# Nanobody variants against a Providencia GrlR family regulatory protein

Target, a GrlR family regulatory protein from Providencia: MKDGIYFVTFKSNLHEYGEATIVVRDGVVNGGNYVCSYCGKVVNNVLSLSVKKYNQDTRHVFGDEEQYRLLFVIKEDGENYFLLGEMLDNPDKSMEAKAKFIGDILY

Starting nanobody, numbered sequentially along the chain: EVQLVESGGGLVQPGRSLTLSCAASGFSDANREMGWYRQAPGKQRELVAAIIKKNTLWADSVKGRFTISRDNAKNSIYLQMNSLRPEDTALYYCAAYNSVLEVMYWGQGTQVTVSS

Backbone model:
């Protein structure tokens, strides 16, 4: 996954939707939205993403889960990426995401 | 300890079909990401197809021609390759992701050569 700032839109197989901003640097992913923070690593075409709910006043895409991991496979789509993933401990919960490149990072 | 053994490669004519198999051992979680990658001479290794439990993802160059499948009882994945082209000539690798160690395990590869 190329270094940069991405706007991510995602939907679950339960038809719940969300958005996030992430920063990618050297295969390391960090980001968040109004509900959760995200951190993870990319190895080849696989992203392991840790999710932590920090906002207790809002329901997020997988209900009341406080902390969990998602495992994604990544496909390139020009400068952008398509991600297909599942919750590691509950594979009946799956998610699609699109990461749109929106800017370069400073080093 | 995970071990991956590919089989089914060979020399075939353009337009023909092959099925690759990958037998995994030491694999404790059938929900792990597995996939097929390929490396042509002088090229970087590239994703061909991946399977994560019930969902699949293909490289655009093989979409509609290749099908990945999984047999959890045999702890194996398969790549059905149809309408083979000379550009599909490569060493094909089976790979599996370990989510605890965050590393990829690789097989030794099986050669596919598409030529008249």
């Amino acid at each position: 996954m190329k270094d940069g700032i991405y706007f991510v839109t995602f939907k679950s197989n339960l038809h719940e939707y969300g958005e996030a901003t992430i920063v990618v640097r050297d295969g390391v992913v960090n980001g968040g939205n109004y509900v959760c923070s995200y951190c993870g690593k990319v190895v080849n075409n696989v992203l392991s993403l840790s999710v932590k709910k920090y906002n207790q006043d809002t329901r997020h895409v997988f209900g009341d889960e406080e902390q969990y991991r998602l495992l994604f496979v990544i496909k390139e789509d020009g400068e952008n990426y398509f991600l297909l993933g599942e919750m590691l401990d509950n594979p009946d919960k799956s998610m699609e995401a699109k990461a749109k490149f929106i800017g370069d990072i400073l080093y | 300890e995970v071990q991956l053994v590919e089989s089914g490669g060979g020399l075939v004519q353009p337009g023909r079909s092959l099925t690759l198999s990958c037998a995994a051992s030491g694999f404790s979680d059938a929900n792990r990401e597995m996939g097929w990658y390929r490396q042509a001479p002088g090229k970087q290794r590239e994703l061909v197809a991946a399977i994560i439990k019930k969902n699949t993802l293909w490289a655009d160059s093989v979409k509609g021609r290749f099908t990945i499948s999984r047999d959890n009882a045999k702890n194996s994945i398969y790549l059905q390759m149809n309408s083979l082209r000379p550009e599909d000539t490569a060493l094909y690798y089976c790979a599996a992701y370990n989510s605890v160690l965050e590393v990829m395990y690789w097989g030794q590869g099986t050669q596919v050569t598409v030529s008249s």

All structures and binding changes were computed predictions, not measurements.

## Tyrosine 97 to aspartate, serine 99 to methionine

In the binder's CDR3, Tyr97 lay against target Val43, Val46 and Leu71, while Ser99 touched target Leu88 and made a backbone hydrogen bond to target Arg69. Versus the starting design, the variant was predicted to be a much weaker binder. No reliable pose emerged. Placing a charge on a hydrophobic patch was a plausible cause, though the substitutions were not separated. The start remained the working design.

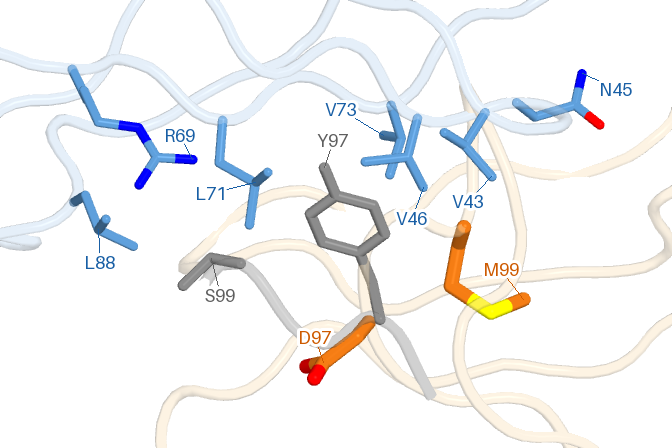
Tyrosine 97 to aspartate and serine 99 to methionine on the earlier pose, with old side chains gray, new ones orange, and target residues, including Val46 and Leu71, blue. In every panel, a dashed line is a polar contact in that particular model; the text goes by what most predictions agree on, which may be fewer bonds.

## Isoleucine 52 to tyrosine, leucine 57 to tyrosine

In CDR2, Ile52 contacted target Val73 and Glu86, and Leu57 covered target Val73, Ile74, Lys75 and Phe82. After both became tyrosine, the binder was expected to bind far more loosely. It could not be placed with confidence; two large rings may have crowded the target's strands.

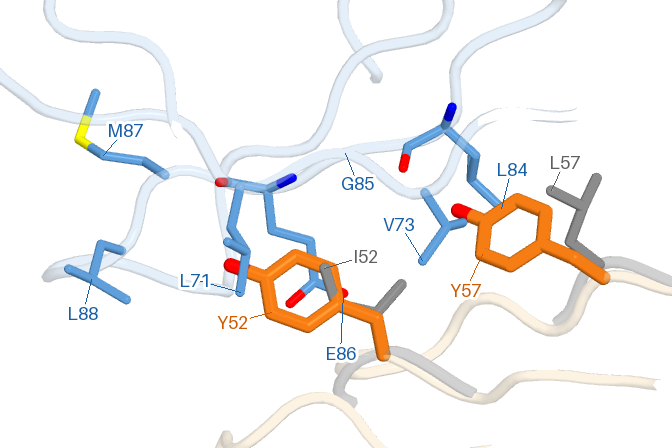
Isoleucine 52 and leucine 57 to tyrosine on the earlier pose, near target Val73 and Glu86.

## Arginine 32 to glutamine, lysine 53 to tyrosine

Arg32 in CDR1 only grazed target Leu88, and Lys53 in CDR2 rested on target Pro91. With these substitutions, the modelled association deteriorated. The pose was too uncertain for contacts to explain the loss.

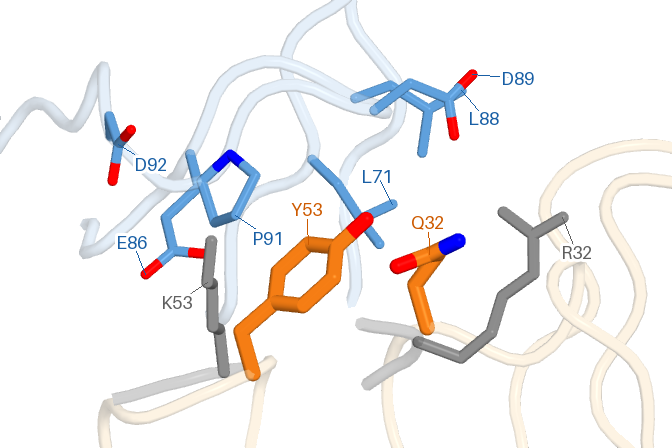
Arginine 32 to glutamine and lysine 53 to tyrosine, near target Leu88 and Pro91.

## Glutamate 102 to leucine

Glu102 in CDR3 formed a hydrogen bond with target Ser48 and a salt bridge with target Arg69. The leucine variant lost much of its predicted affinity. No dependable pose was found, but a leucine side chain can form neither interaction, which probably mattered in this design.

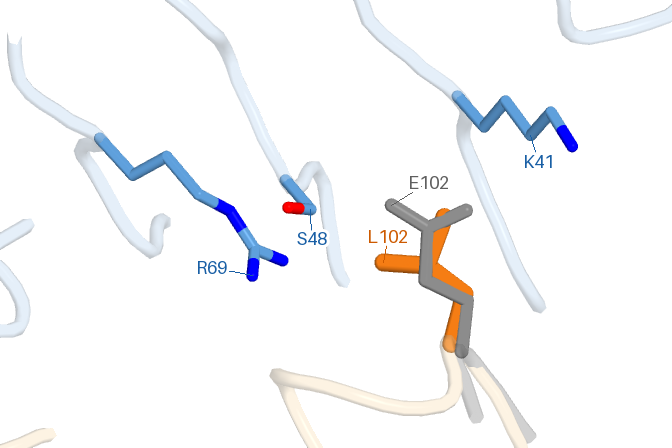
Glutamate 102 to leucine on the earlier pose, near target Ser48 and Arg69.

## Glutamate 102 to tyrosine

Tyrosine replaced the same binder glutamate, the partner of target Ser48 and Arg69. Taken alone, this variant was predicted to bind less tightly than the working design. Tyr102 leaned on target Lys41 and Ser48, while CDR2 gained backbone hydrogen bonds to target Glu86 and further contact with target Pro91. These apparently made up only partly for the glutamate's polar interactions.

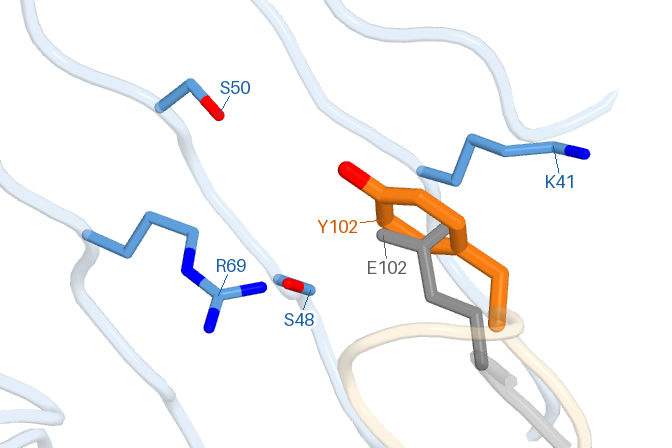
Glutamate 102 to tyrosine, near target Lys41, Ser48 and Arg69.

## Isoleucine 52 to tyrosine, asparagine 55 to serine

In CDR2, Ile52 met target Val73 and Glu86, while Asn55 touched target Leu84 and hydrogen-bonded to target Glu86. On this prediction, the pair would make binding much weaker. No trustworthy pose resulted. Both variants carrying Tyr52 had fared badly, casting suspicion on its bulk without isolating it.

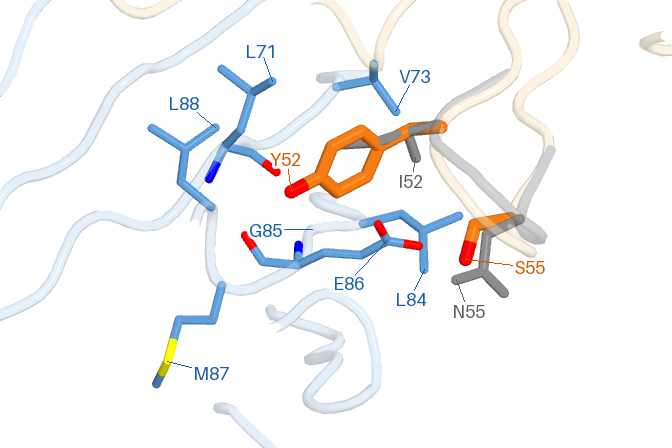
Isoleucine 52 to tyrosine and asparagine 55 to serine on the earlier pose, near target Val73, Leu84 and Glu86.

## Isoleucine 52 to leucine

Binder Ile52, against target Val73 and Glu86, was exchanged for its isomer. Versus the working design, the variant was predicted to be a much stronger binder. Leu52 kept both contacts and added target Gly85. Binder Lys53 gained a backbone hydrogen bond to target Glu86, and binder Arg32 and Lys54 reached target Leu71 and Pro91, respectively. Moving the branch point away from the backbone may have let CDR2 settle against the target strand. This became the working design.

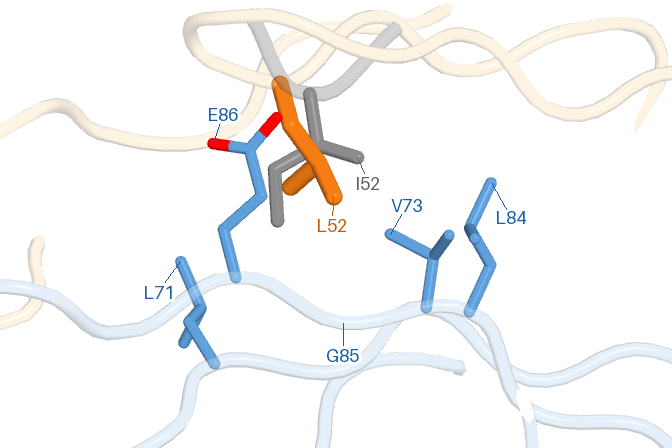
Isoleucine 52 to leucine, near target Val73, Gly85 and Glu86.

## Glutamate 33 to isoleucine, lysine 53 to valine

Glu33 in CDR1 sat on target Val46 and Val73. Lys53 in CDR2 touched target Pro91 and bonded through its backbone to target Glu86. After both substitutions, the binder was expected to bind tighter. Ile33 kept both valine contacts and added target Leu71, while Val53 reproduced the lysine's interactions. Removing a charge from a nonpolar patch was a reasonable explanation, although neither substitution was tested alone. Both were carried into the working design.

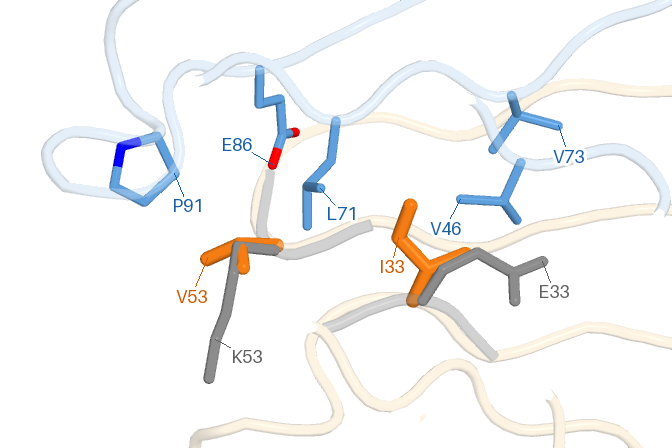
Glutamate 33 to isoleucine and lysine 53 to valine, near target Val46, Leu71, Val73 and Pro91.

## Arginine 32 to lysine, leucine 52 to arginine

Binder Arg32 now contacted target Leu88 and hydrogen-bonded to its backbone, while Leu52 covered target Val73, Gly85 and Glu86. With these substitutions, the modelled association deteriorated sharply. Lys32 found no stable partner. Arg52 formed a salt bridge with target Glu86 and hydrogen bonds to the backbone of target Met87 and Leu88, but left target Val73, and binder Val53 lost its contacts. The new polar bonds seemed a poor trade for the earlier fit.

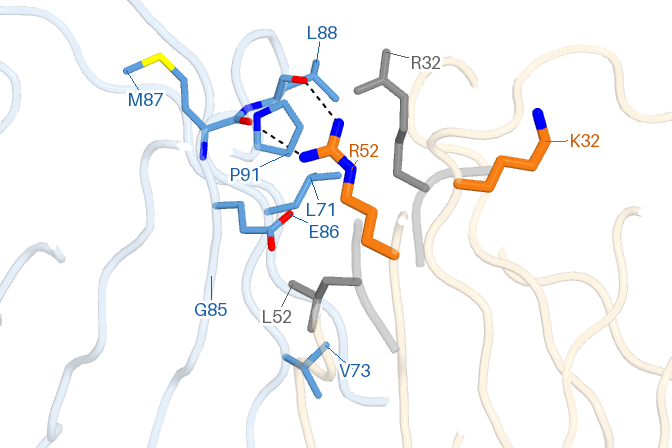
Arginine 32 to lysine and leucine 52 to arginine, near target Val73, Glu86 and Leu88.

## Leucine 52 to asparagine, tyrosine 97 to lysine

Binder Leu52 lay on target Val73, Gly85 and Glu86, and binder Tyr97 on target Val46. The variant lost a great deal of predicted affinity. Its placement was unreliable. Both substitutions brought strongly polar groups to hydrophobic surfaces, and either could have been responsible.

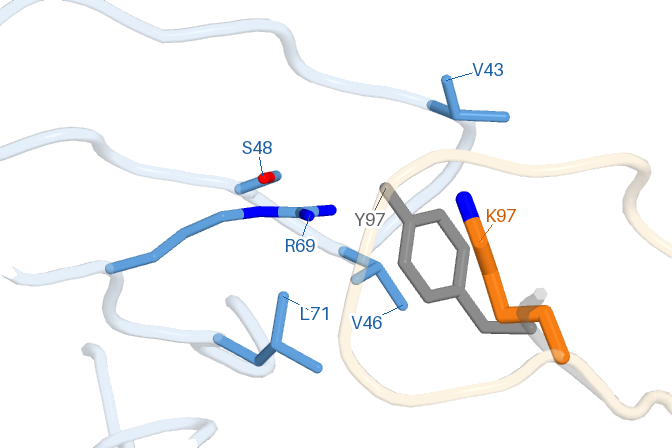
Tyrosine 97 to lysine on the earlier pose, near target Val43, Val46 and Leu71.

## Leucine 52 to lysine

Only binder Leu52, over target Val73, Gly85 and Glu86, was changed. Taken alone, the lysine variant was predicted to bind far less tightly than the working design. The pose shifted, with Lys52 forming a salt bridge to target Glu86 and a hydrogen bond to the backbone of target Pro91. It no longer touched target Val73, and binder Arg32 and Val53 lost their hydrogen bonds. Nonpolar packing here appeared to matter more than charge pairing.

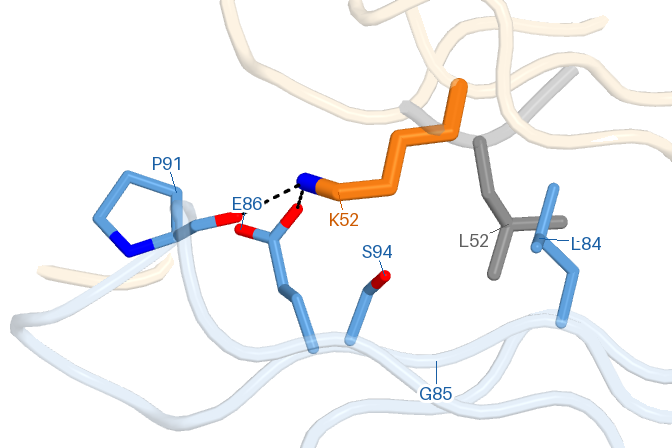
Leucine 52 to lysine, with the old binder laid onto the new pose, near target Glu86 and Pro91.

## Lysine 54 to arginine, glutamate 102 to leucine

Lys54 in CDR2 touched target Pro91, made a backbone hydrogen bond to target Glu86 and paired with target Asp92. Binder Glu102 still engaged target Ser48 and Arg69. On this prediction, the substitutions would make binding essentially no different, and neither was kept. Arg54 preserved the lysine's interactions and added packing against target Asp92. Leu102 touched only target Lys41, and binder Trp106 left target Asn44. Leu102 had been very costly earlier, so either Arg54 or the substitutions adopted since may have cushioned the loss.

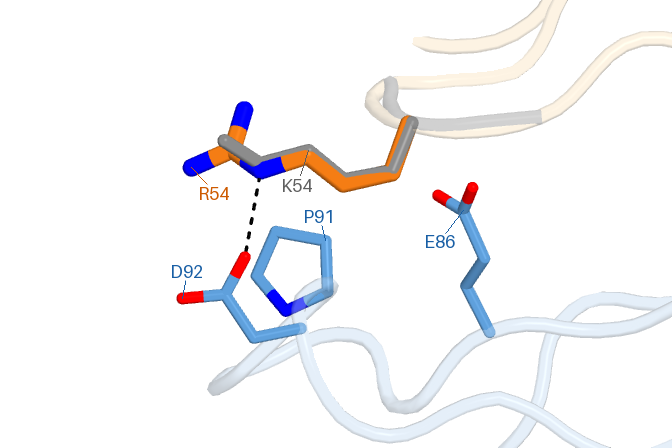
Lysine 54 to arginine, near target Glu86, Pro91 and Asp92.

## Methionine 104 to tyrosine

Met104 in CDR3 rested against target Asn44. Versus the working design, the variant was predicted to be about as good a binder. Tyr104 spread across target Val43, Asn44 and Val46. In the framework, Tyr37 and Leu47 gained interactions with target Asn45, while Trp106 lost target Asn44. The added contacts brought no evident benefit, and Met104 stayed.

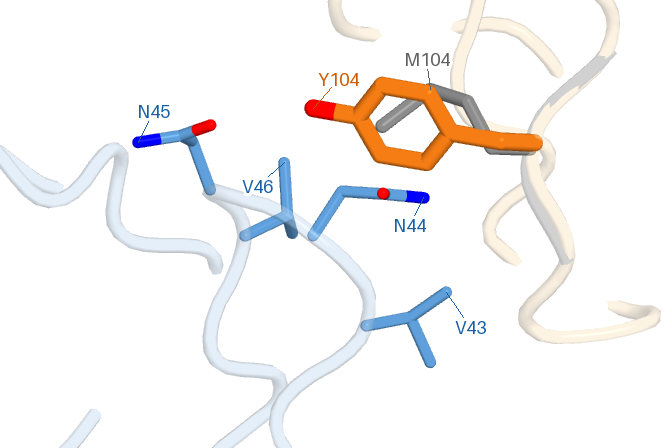
Methionine 104 to tyrosine, near target Val43, Asn44 and Val46.

## Isoleucine 33 to valine

Binder Ile33 spanned target Val46, Leu71 and Val73. After it was shortened to valine, the binder was expected to bind much as before. Val33 retained only target Leu71, while framework Leu47 picked up target Asn45. Being nonpolar may have counted for more than reach. Ile33 was retained.

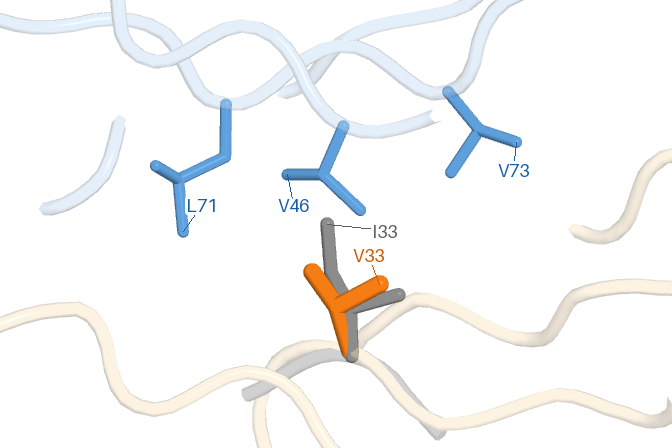
Isoleucine 33 to valine, near target Val46, Leu71 and Val73.

## Valine 103 to phenylalanine

Val103 in CDR3 just brushed target Val43. With phenylalanine, the modelled association seemed to hold. The ring made no persistent target contact, probably explaining the indifference, and it was not adopted.

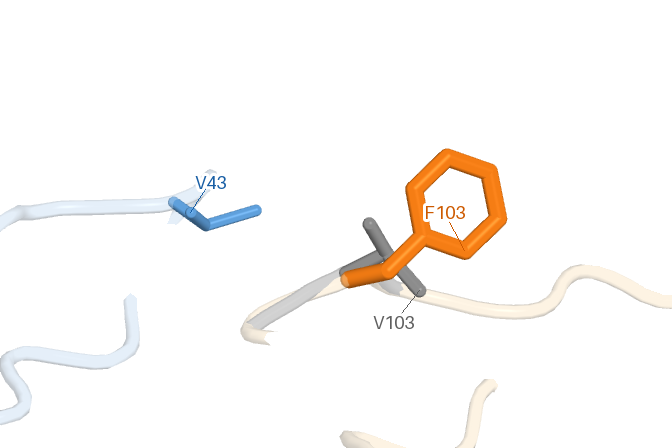
Valine 103 to phenylalanine, near target Val43.

## Leucine 52 to methionine, leucine 57 to tryptophan

In CDR2, Leu52 contacted target Val73, Gly85 and Glu86, and Leu57 contacted target Val73, Phe82 and Leu84. The variant roughly kept its predicted affinity. Met52 lay on target Val73, Leu84 and Glu86, and Trp57 on target Val73 and Lys75. Continued hydrophobic cover of target Val73 perhaps sufficed. Both leucines stayed.

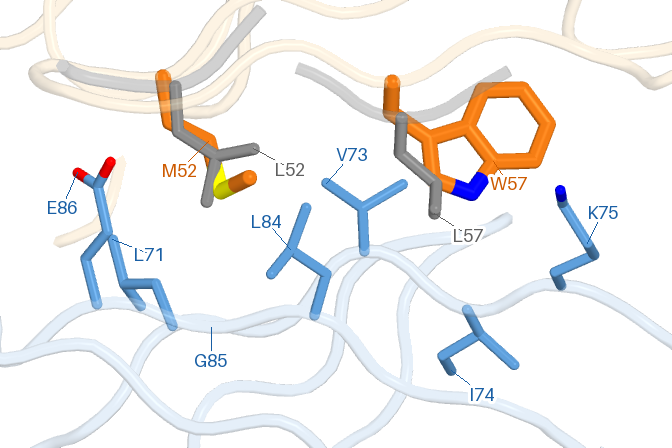
Leucine 52 to methionine and leucine 57 to tryptophan, near target Val73, Lys75 and Leu84.

## Threonine 56 to isoleucine, valine 103 to methionine

Thr56 in CDR2 and Val103 in CDR3 made only glancing contact with target Leu84 and Val43, respectively. This variant was predicted to bind about as tightly as the working design. Ile56 remained marginal and Met103 had no consistent partner, suggesting that both positions were peripheral. Neither substitution was kept.

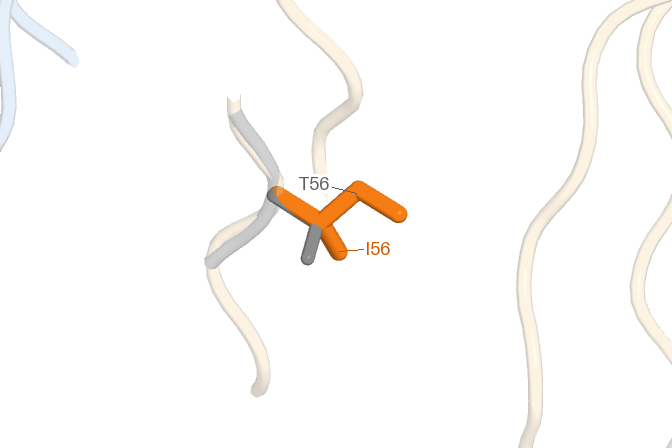
Threonine 56 to isoleucine, with no target residue close enough to draw.

## The resulting design and the target's preferences

The best design combined glutamate 33 to isoleucine, isoleucine 52 to leucine and lysine 53 to valine. It had a confidently modelled interface and was predicted to bind far more strongly than the start.

Its sequence: EVQLVESGGGLVQPGRSLTLSCAASGFSDANRIMGWYRQAPGKQRELVAAILVKNTLWADSVKGRFTISRDNAKNSIYLQMNSLRPEDTALYYCAAYNSVLEVMYWGQGTQVTVSS

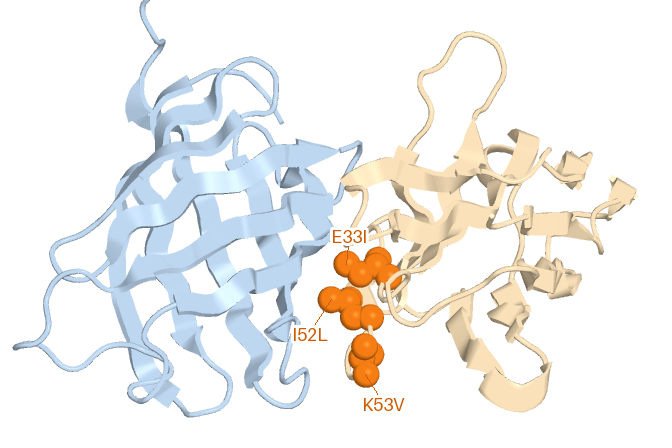
The whole final complex, with the target pale blue, the binder pale orange and side chains that differ from the start as orange spheres.

The predictions favored nonpolar cover over target Val46, Leu71 and Val73. At binder position 52, leucine far outperformed isoleucine, and methionine was tolerated alongside Trp57. Isoleucine or valine suited position 33, with binder Leu57 and Tyr97 extending the hydrophobic face.

Polar interactions surrounded this patch in the favored model. The backbone of binder residues 53 to 55 hydrogen-bonded to target Glu86, and binder Arg32 to the backbone of target Leu88. Binder Lys54, Asp60 and Glu102 paired with target Asp92, Lys75 and Arg69, respectively. Glutamate was the safer choice at 102, although leucine was tolerated in one combination. The larger side chains tried at 56, 103 and 104 offered no predicted gain.

The predictions disfavored lysine at 52, along with combinations that put arginine, asparagine or tyrosine there, or a charge at 97. Above all, they argued against trading packing on target Val73 for a salt bridge to target Glu86.